Q: What is the target, and where does the binder sit?

A: It is a RelE/ParE family toxin of a type II toxin-antitoxin system from an unclassified Wolbachia, possibly just one domain. The binder, a nanobody, is modelled against a site made of helices and strands. All structures and outcomes here are computed, with no affinity measurements behind them.

Q: The target sequence is: MRSRITKAINERLTTDPIKFGKPLRGRLKGYRRIRVSDYRIIYTVNIAKHKVFVATAGHRDTIYEKAT

The starting nanobody is: DVQLVESGGGLVQPGGSLRLSCAASGRTISTLPMGWFRQAPGKAREFVVAISRGGDPYDAVSLEGRFTISRDNAKNTVYLQINSLRPEDTAVYYCASTKVPYNFIIGDYRIYDYWGQGTLVTVSS

Here is the predicted structure of the unmutated complex.
Amino acid sequence: MRSRITKAINERLTTDPIKFGKPLRGRLKGYRRIRVSDYRIIYTVNIAKHKVFVATAGHRDTIYEKAT
Amino acid sequence: DVQLVESGGGLVQPGGSLRLSCAASGRTISTLPMGWFRQAPGKAREFVVAISRGGDPYDAVSLEGRFTISRDNAKNTVYLQINSLRPEDTAVYYCASTKVPYNFIIGDYRIYDYWGQGTLVTVSS
Repeated sequence: MRSRITKAINERLTTDPIKFGKPLRGRLKGYRRIRVSDYRIIYTVNIAKHKVFVATAGHRDTIYEKAT
Repeated sequence: DVQLVESGGGLVQPGGSLRLSCAASGRTISTLPMGWFRQAPGKAREFVVAISRGGDPYDAVSLEGRFTISRDNAKNTVYLQINSLRPEDTAVYYCASTKVPYNFIIGDYRIYDYWGQGTLVTVSS
């Protein structure tokens, strides 16, 4: 993952992980997604603990293969 | 680059406890996310627990809170405390870290760049 993309994602997930990510449906229900260029971050937020957990990250072409 | 060496594995009985250690060298671990993964025979490497750069831990929900990570910055070492051991916990346990200093916890083993050699935990019966 490129350092500029990584820094942008770190800022968004640190600042407001609810506002900047979109909820997913289906078998990924309960997870959210951020898009940066061709990269995707799949994550969840523990609101009570104010913690972000990244389930996976990667290129859009490969990121959903492990979800099935 | 960072080198990671796990220790503390061995044979334990069900219901027992074990503490694994991961000694790091080459970089100060307080600047890196650190994680524990495990791999049972014939299975994929599985997320157990991780600690962020800021010291915030996150464990896999399926493990029911039996696994606790801690960090000793003075010794440049992370620990994995395993309680209420079960036969299904039998696996090689790996310590891991990333080259990029992410501010969040990562459960995908493919994102981690540095790995130890692993330490075997066997839970009898």

How do they meet?

A: Numbering each chain sequentially, the binder's F47 (framework) and Y58 (CDR2) rest on target F53. CDR3 pairs its backbone with the strand at target V54 and reaches the helix bearing T6, I9 and N10. This design is the first reference, and any mutant that scores above the reference replaces it.

Q: What happens with P57V in CDR2 plus D108H and Y109K in CDR3?

A: The mutant comes out behind in the prediction, with no reliable pose. Binder P57 had a backbone hydrogen bond to target K51, D108 hydrogen-bonded to target T56, and Y109 had no steady contact. Replacing the small, acidic D108 may be costly, but that mutation is not isolated.

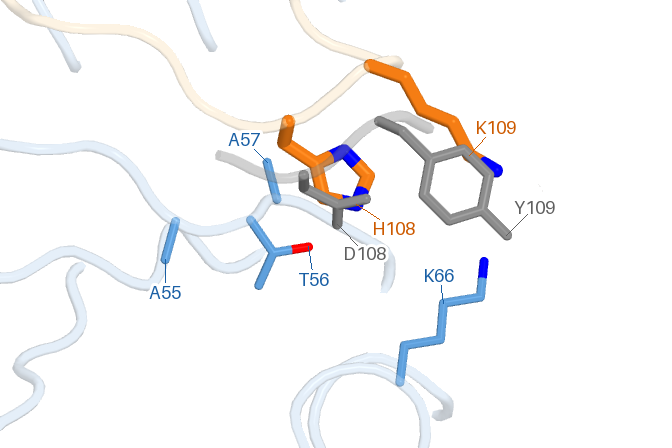
D108H and Y109K near target T56 and K66, with old side chains gray, new ones orange and target residues blue. In every panel, a dashed line is a polar contact in that particular model; the text counts only contacts that most of the models share.

Q: And D56E in CDR2 with I106P and G107L in CDR3?

A: They are predicted to impair binding, and the placement becomes uncertain. Binder D56 lay against target K51, I106 grazed target F53 and V54, and G107 paired with the V54 backbone. A rigid proline and a bulky leucine could both disturb that pairing.

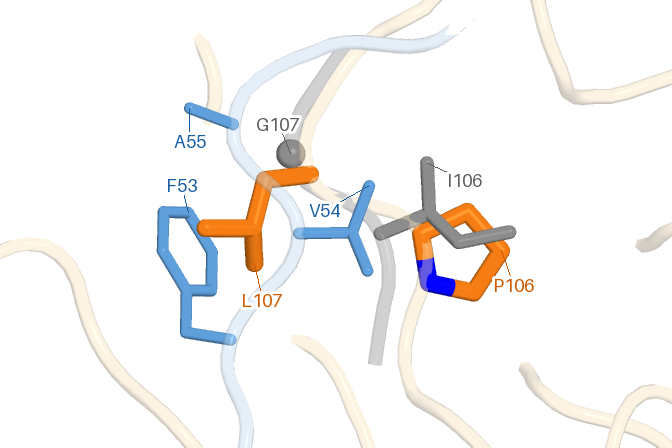
G107L and I106P, laid onto the reference pose beside target F53, V54 and A55.

Q: What about P57I alone?

A: It scores level with the reference, which stays. The backbone hydrogen bond to target K51 goes and isoleucine finds no steady partner, so that bond appears dispensable.

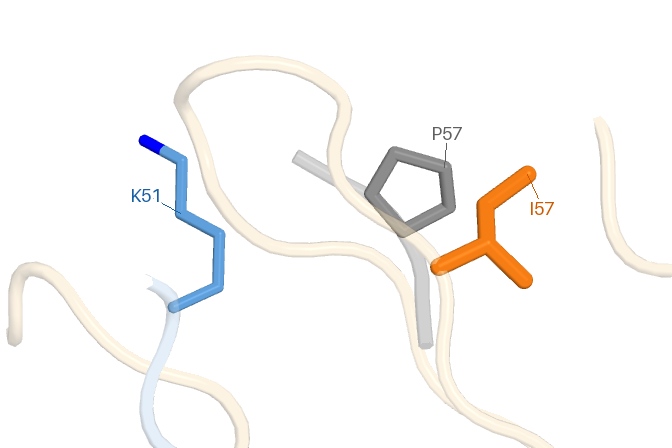
P57I beside target K51.

Q: How do D56E and G107L fare with I105V in CDR3?

A: This mutant is expected to be a weaker binder, and no dependable complex emerges. Binder I105 lay on target F53 and, like G107, bonded to the V54 backbone. Valine offers less nonpolar surface, though either companion mutation could be responsible.

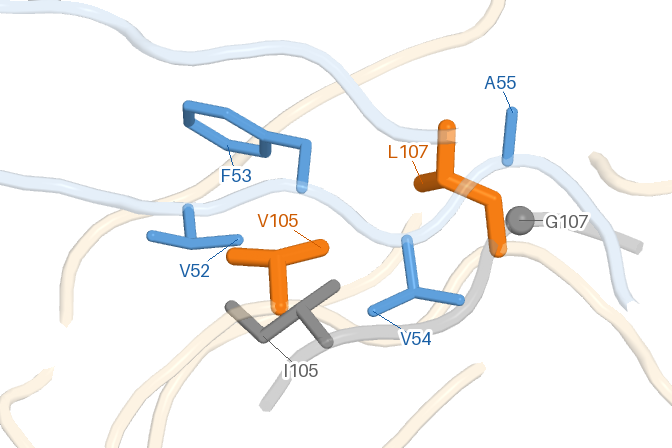
I105V and G107L along target V52 to A55.

Q: What does I111R do in CDR3?

A: It scores below the reference. The isoleucine rested on target A57, while the arginine mutant has no clear pose. A long, charged side chain probably suits this nonpolar contact poorly.

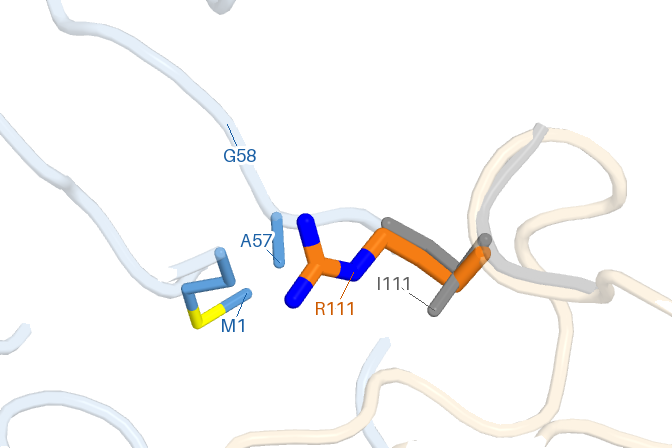
I111R, laid onto the reference pose near target M1, A57 and G58.

Q: And Y58F, which removes a hydroxyl from CDR2?

A: The prediction puts it behind, without a settled pose. The tyrosine lay against target F53, as phenylalanine should be able to, so the contacts do not explain the loss.

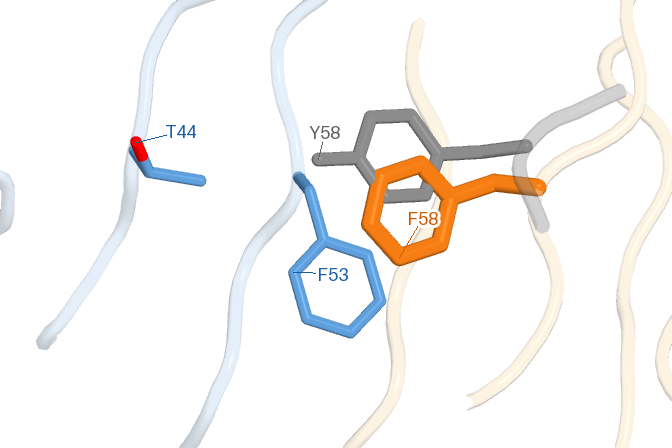
Y58F near target T44 and F53.

Q: What about G107N by itself?

A: It is predicted to impair binding, and the model cannot place it reliably. Glycine's backbone bonded to that of target V54. Since both leucine-bearing mutants also fell behind, this position may need glycine's small size or unusual backbone angles.

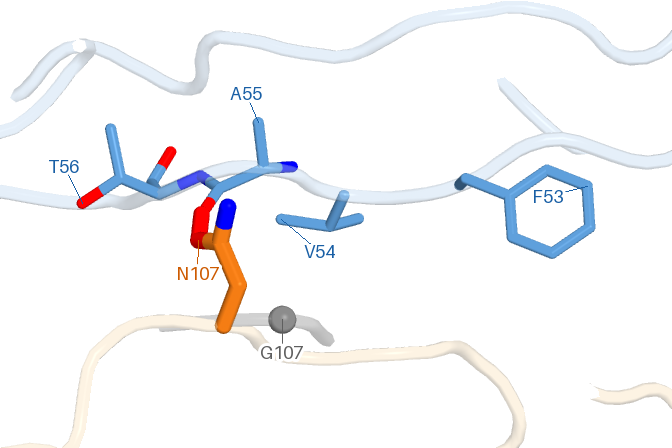
G107N beside target F53 to T56.

Q: How does Y102N in CDR3 fare?

A: It comes out ahead in the prediction and becomes the reference. Tyrosine leaned on target T6, whereas asparagine hydrogen-bonds to target N10. Binder D113 also gains a salt bridge with target R2, and binder F104 leaves target N10 and V54. The benefit may therefore come from the loop resettling as much as from the new bond.

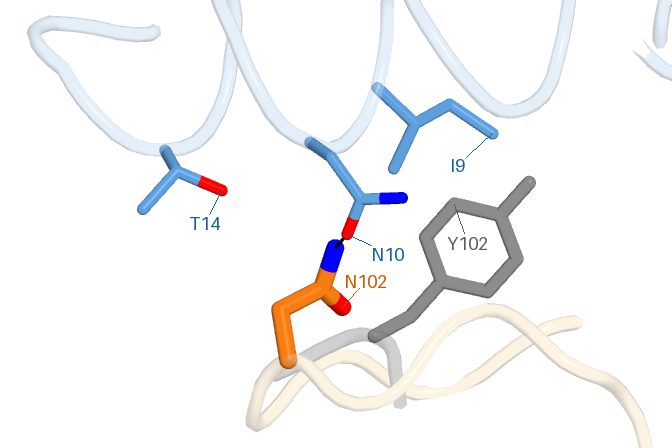
Y102N near target I9, N10 and T14, with the old binder laid onto the new pose.

Q: What follows from D56K, F104V and I111L together?

A: A stronger binder is expected, and all three are carried forward. Binder F104 covered target I9, L13, T14 and V52, and the smaller valine keeps I9 and V52. L111 retains the contact I111 now had with target I5 and adds a backbone hydrogen bond to target R2. K56 only brushes target K49, H50 and K51, where aspartate lay against K51. Compact nonpolar residues may fit well here, but no single mutation can take the credit.

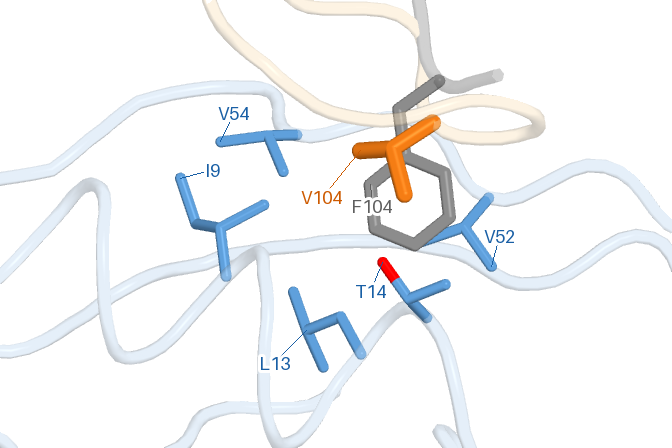
F104V among target I9, L13, T14, V52 and V54.

Q: And N102F, back in CDR3?

A: It scores above the reference and takes its place. The asparagine by now only grazed target T14, while phenylalanine lies against target T6 and I9, plausibly burying more of the helix. Binder K56 gains a hydrogen bond to the target H50 backbone, and binder V100 meets target T6. In exchange, binder P101, N103 and V104 lose contacts with target N10, V52 and I9, respectively. The earlier tyrosine was aromatic too, so the best choice here may depend on the surrounding loop.

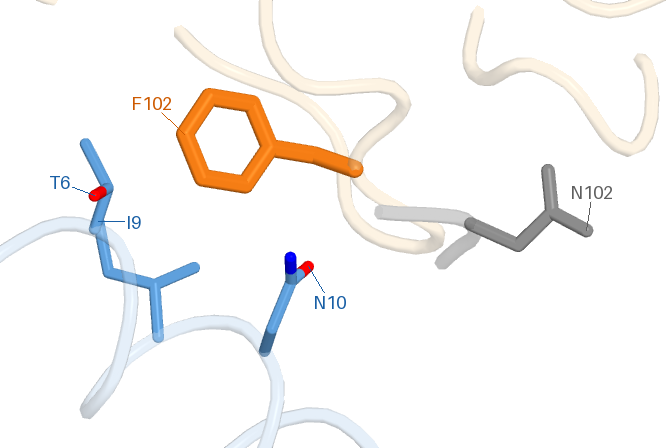
N102F near target T6, I9 and N10, with the old binder laid onto the new pose.

Q: What about D108F, Y112A and D113M, all in CDR3?

A: This mutant falls far behind in the prediction and has no trustworthy pose. Binder D108 hydrogen-bonded to target T56 and the A57 backbone, D113 formed a salt bridge with target R2, and Y112 skimmed R2. Nonpolar side chains cannot replace those aspartate bonds, a likely but unisolated cause.

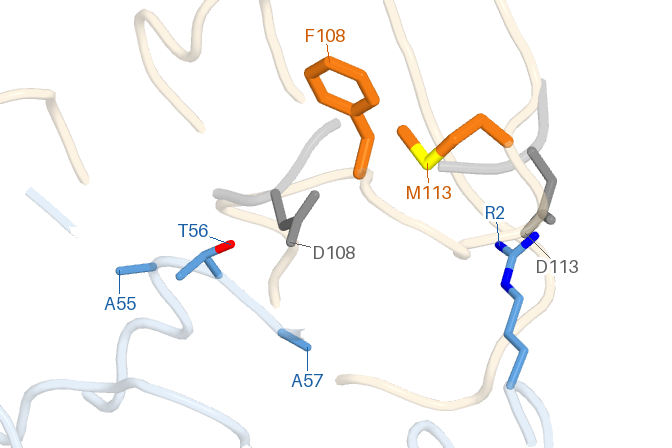
D108F and D113M, laid onto the reference pose near target R2, T56 and A57.

Q: And T98V, N103D and R110T in the same loop?

A: They are predicted to improve binding and join the reference. Binder R110 hydrogen-bonded to target T56 but sat against the like-charged target K66. T110 instead makes a backbone hydrogen bond to target R2, which binder L111 gives up, and binder D108 gains a salt bridge with K66. Binder V100 and V104 pick up target N10 and I9, respectively. Position 98 has no steady contact before or after, and 103 stays marginal. Relief of charge repulsion is a reasonable guess, though R110T never appears alone.

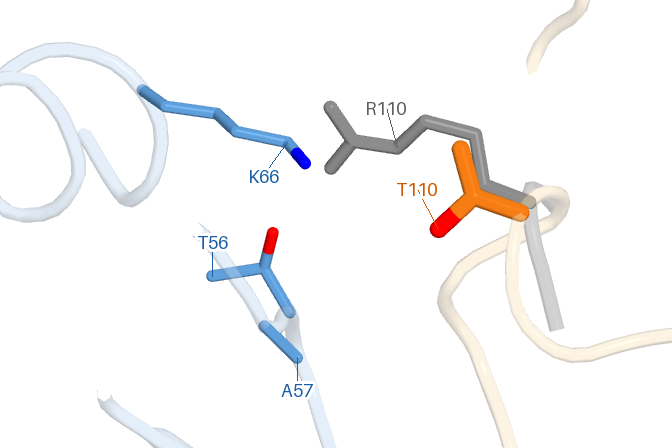
R110T near target T56, A57 and K66.

Q: What happens with Y58F, I106N and L111R?

A: A far weaker binder is expected, with no convincing placement. Binder Y58, I106 and L111 rested on target F53, V54 and I5, respectively. Two of these nonpolar contacts now receive polar side chains, and both F58 and R111 already scored below the starting design on their own.

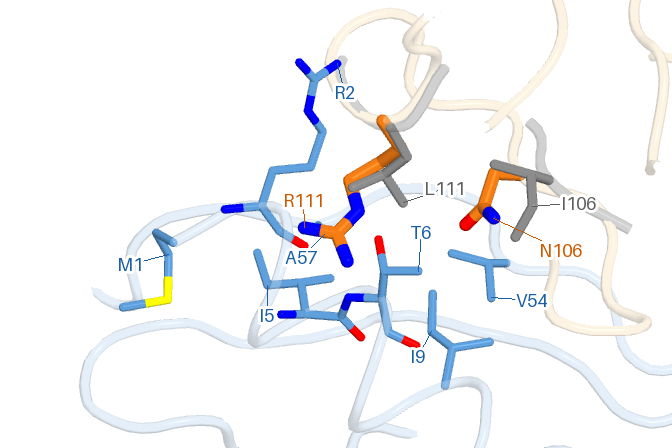
L111R and I106N, laid onto the reference pose near target I5, I9, V54 and A57.

Q: How does Y58W compare?

A: The prediction is essentially unchanged, so tyrosine stays. Tryptophan keeps target F53 and also reaches T44, N46 and K51. Binder V104 gains target L13, while binder K56 stops resting on target H50. Wider contact brings no net gain. Unlike phenylalanine, tyrosine and tryptophan both carry a polar group, which might matter, though no hydrogen bond from either appears.

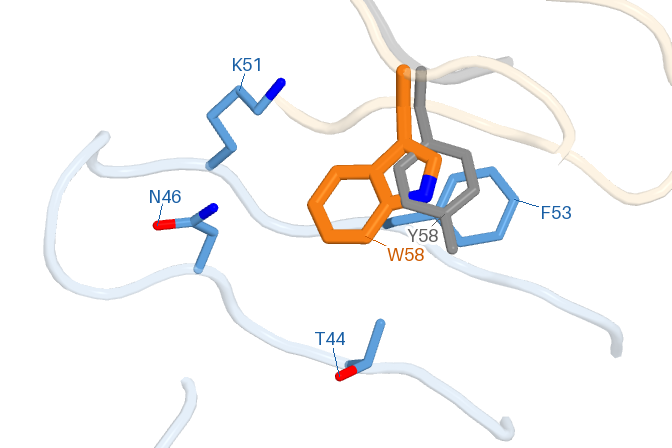
Y58W near target T44, N46, K51 and F53.

Q: And V100Y in CDR3?

A: It scores below the reference. Valine touched target T6 and N10, but tyrosine keeps only T6, and binder L111 loses target I5. The larger ring may shift the loop on the helix.

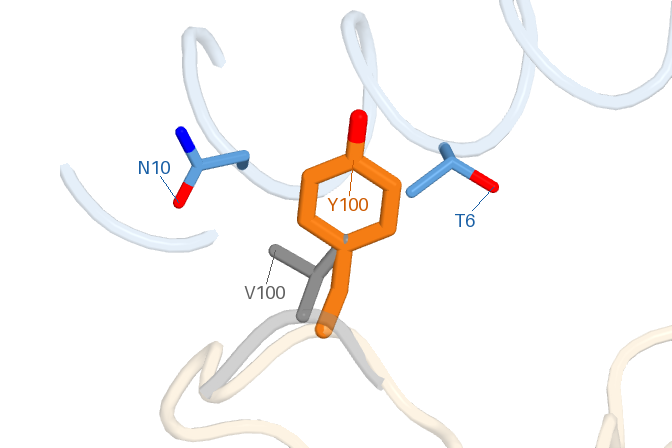
V100Y beside target T6 and N10.

Q: What about Y58W with L111W and Y112E?

A: The mutant scores far below the reference, and its pose is unresolved. Binder Y58 lay on target F53, L111 rested on target I5, and Y112 had a backbone hydrogen bond to target R2. Y58W alone was neutral, so suspicion falls on the bulk at 111, the aromatic-to-acid swap at 112, or both.

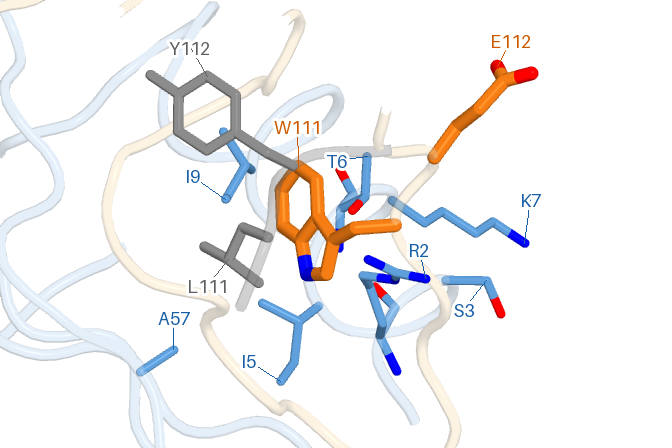
L111W and Y112E, laid onto the reference pose near target R2, I5, I9 and A57.

Q: Which design is best overall?

A: The one carrying D56K, T98V, Y102F, N103D, F104V, R110T and I111L. It comes out far ahead of the start in the prediction, with a confidently modelled interface.

Its sequence is: DVQLVESGGGLVQPGGSLRLSCAASGRTISTLPMGWFRQAPGKAREFVVAISRGGKPYDAVSLEGRFTISRDNAKNTVYLQINSLRPEDTAVYYCASVKVPFDVIIGDYTLYDYWGQGTLVTVSS

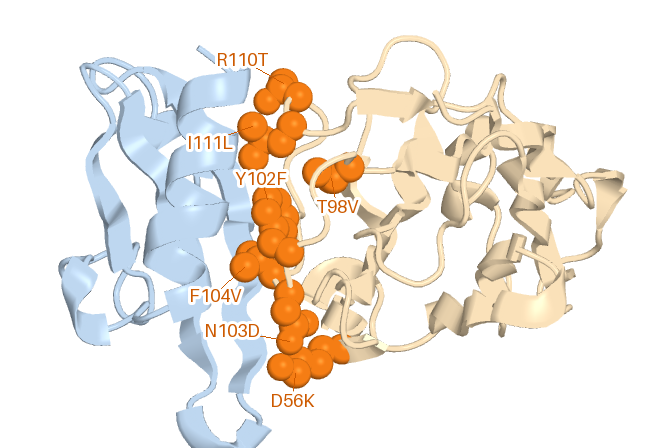
The whole final complex, with the target pale blue, the binder pale orange and side chains that differ from the start as orange spheres.

Q: So what does this target want from a binder?

A: The predictions favor a CDR3 that pairs with the target's V52 to V54 strand through binder I105 and G107, with nonpolar I106 between them. Against the target helix from I5 to N10, they favor compact V100, V104 and L111 and, in this loop, aromatic F102. Binder D108 supplies an acid for target T56, A57 and K66, and the backbones of T110 and Y112 hold target R2. Target F53 is covered by binder F47, I105 and tyrosine or tryptophan at 58, while binder K56 bonds to the target H50 backbone.

Single mutations argue against asparagine at 107, arginine at 111, phenylalanine at 58 and tyrosine at 100. Less directly, combined mutations suggest avoiding other side chains at 107, extra bulk at 111, loss of the acid at 108, and a positive charge at 110 beside target K66.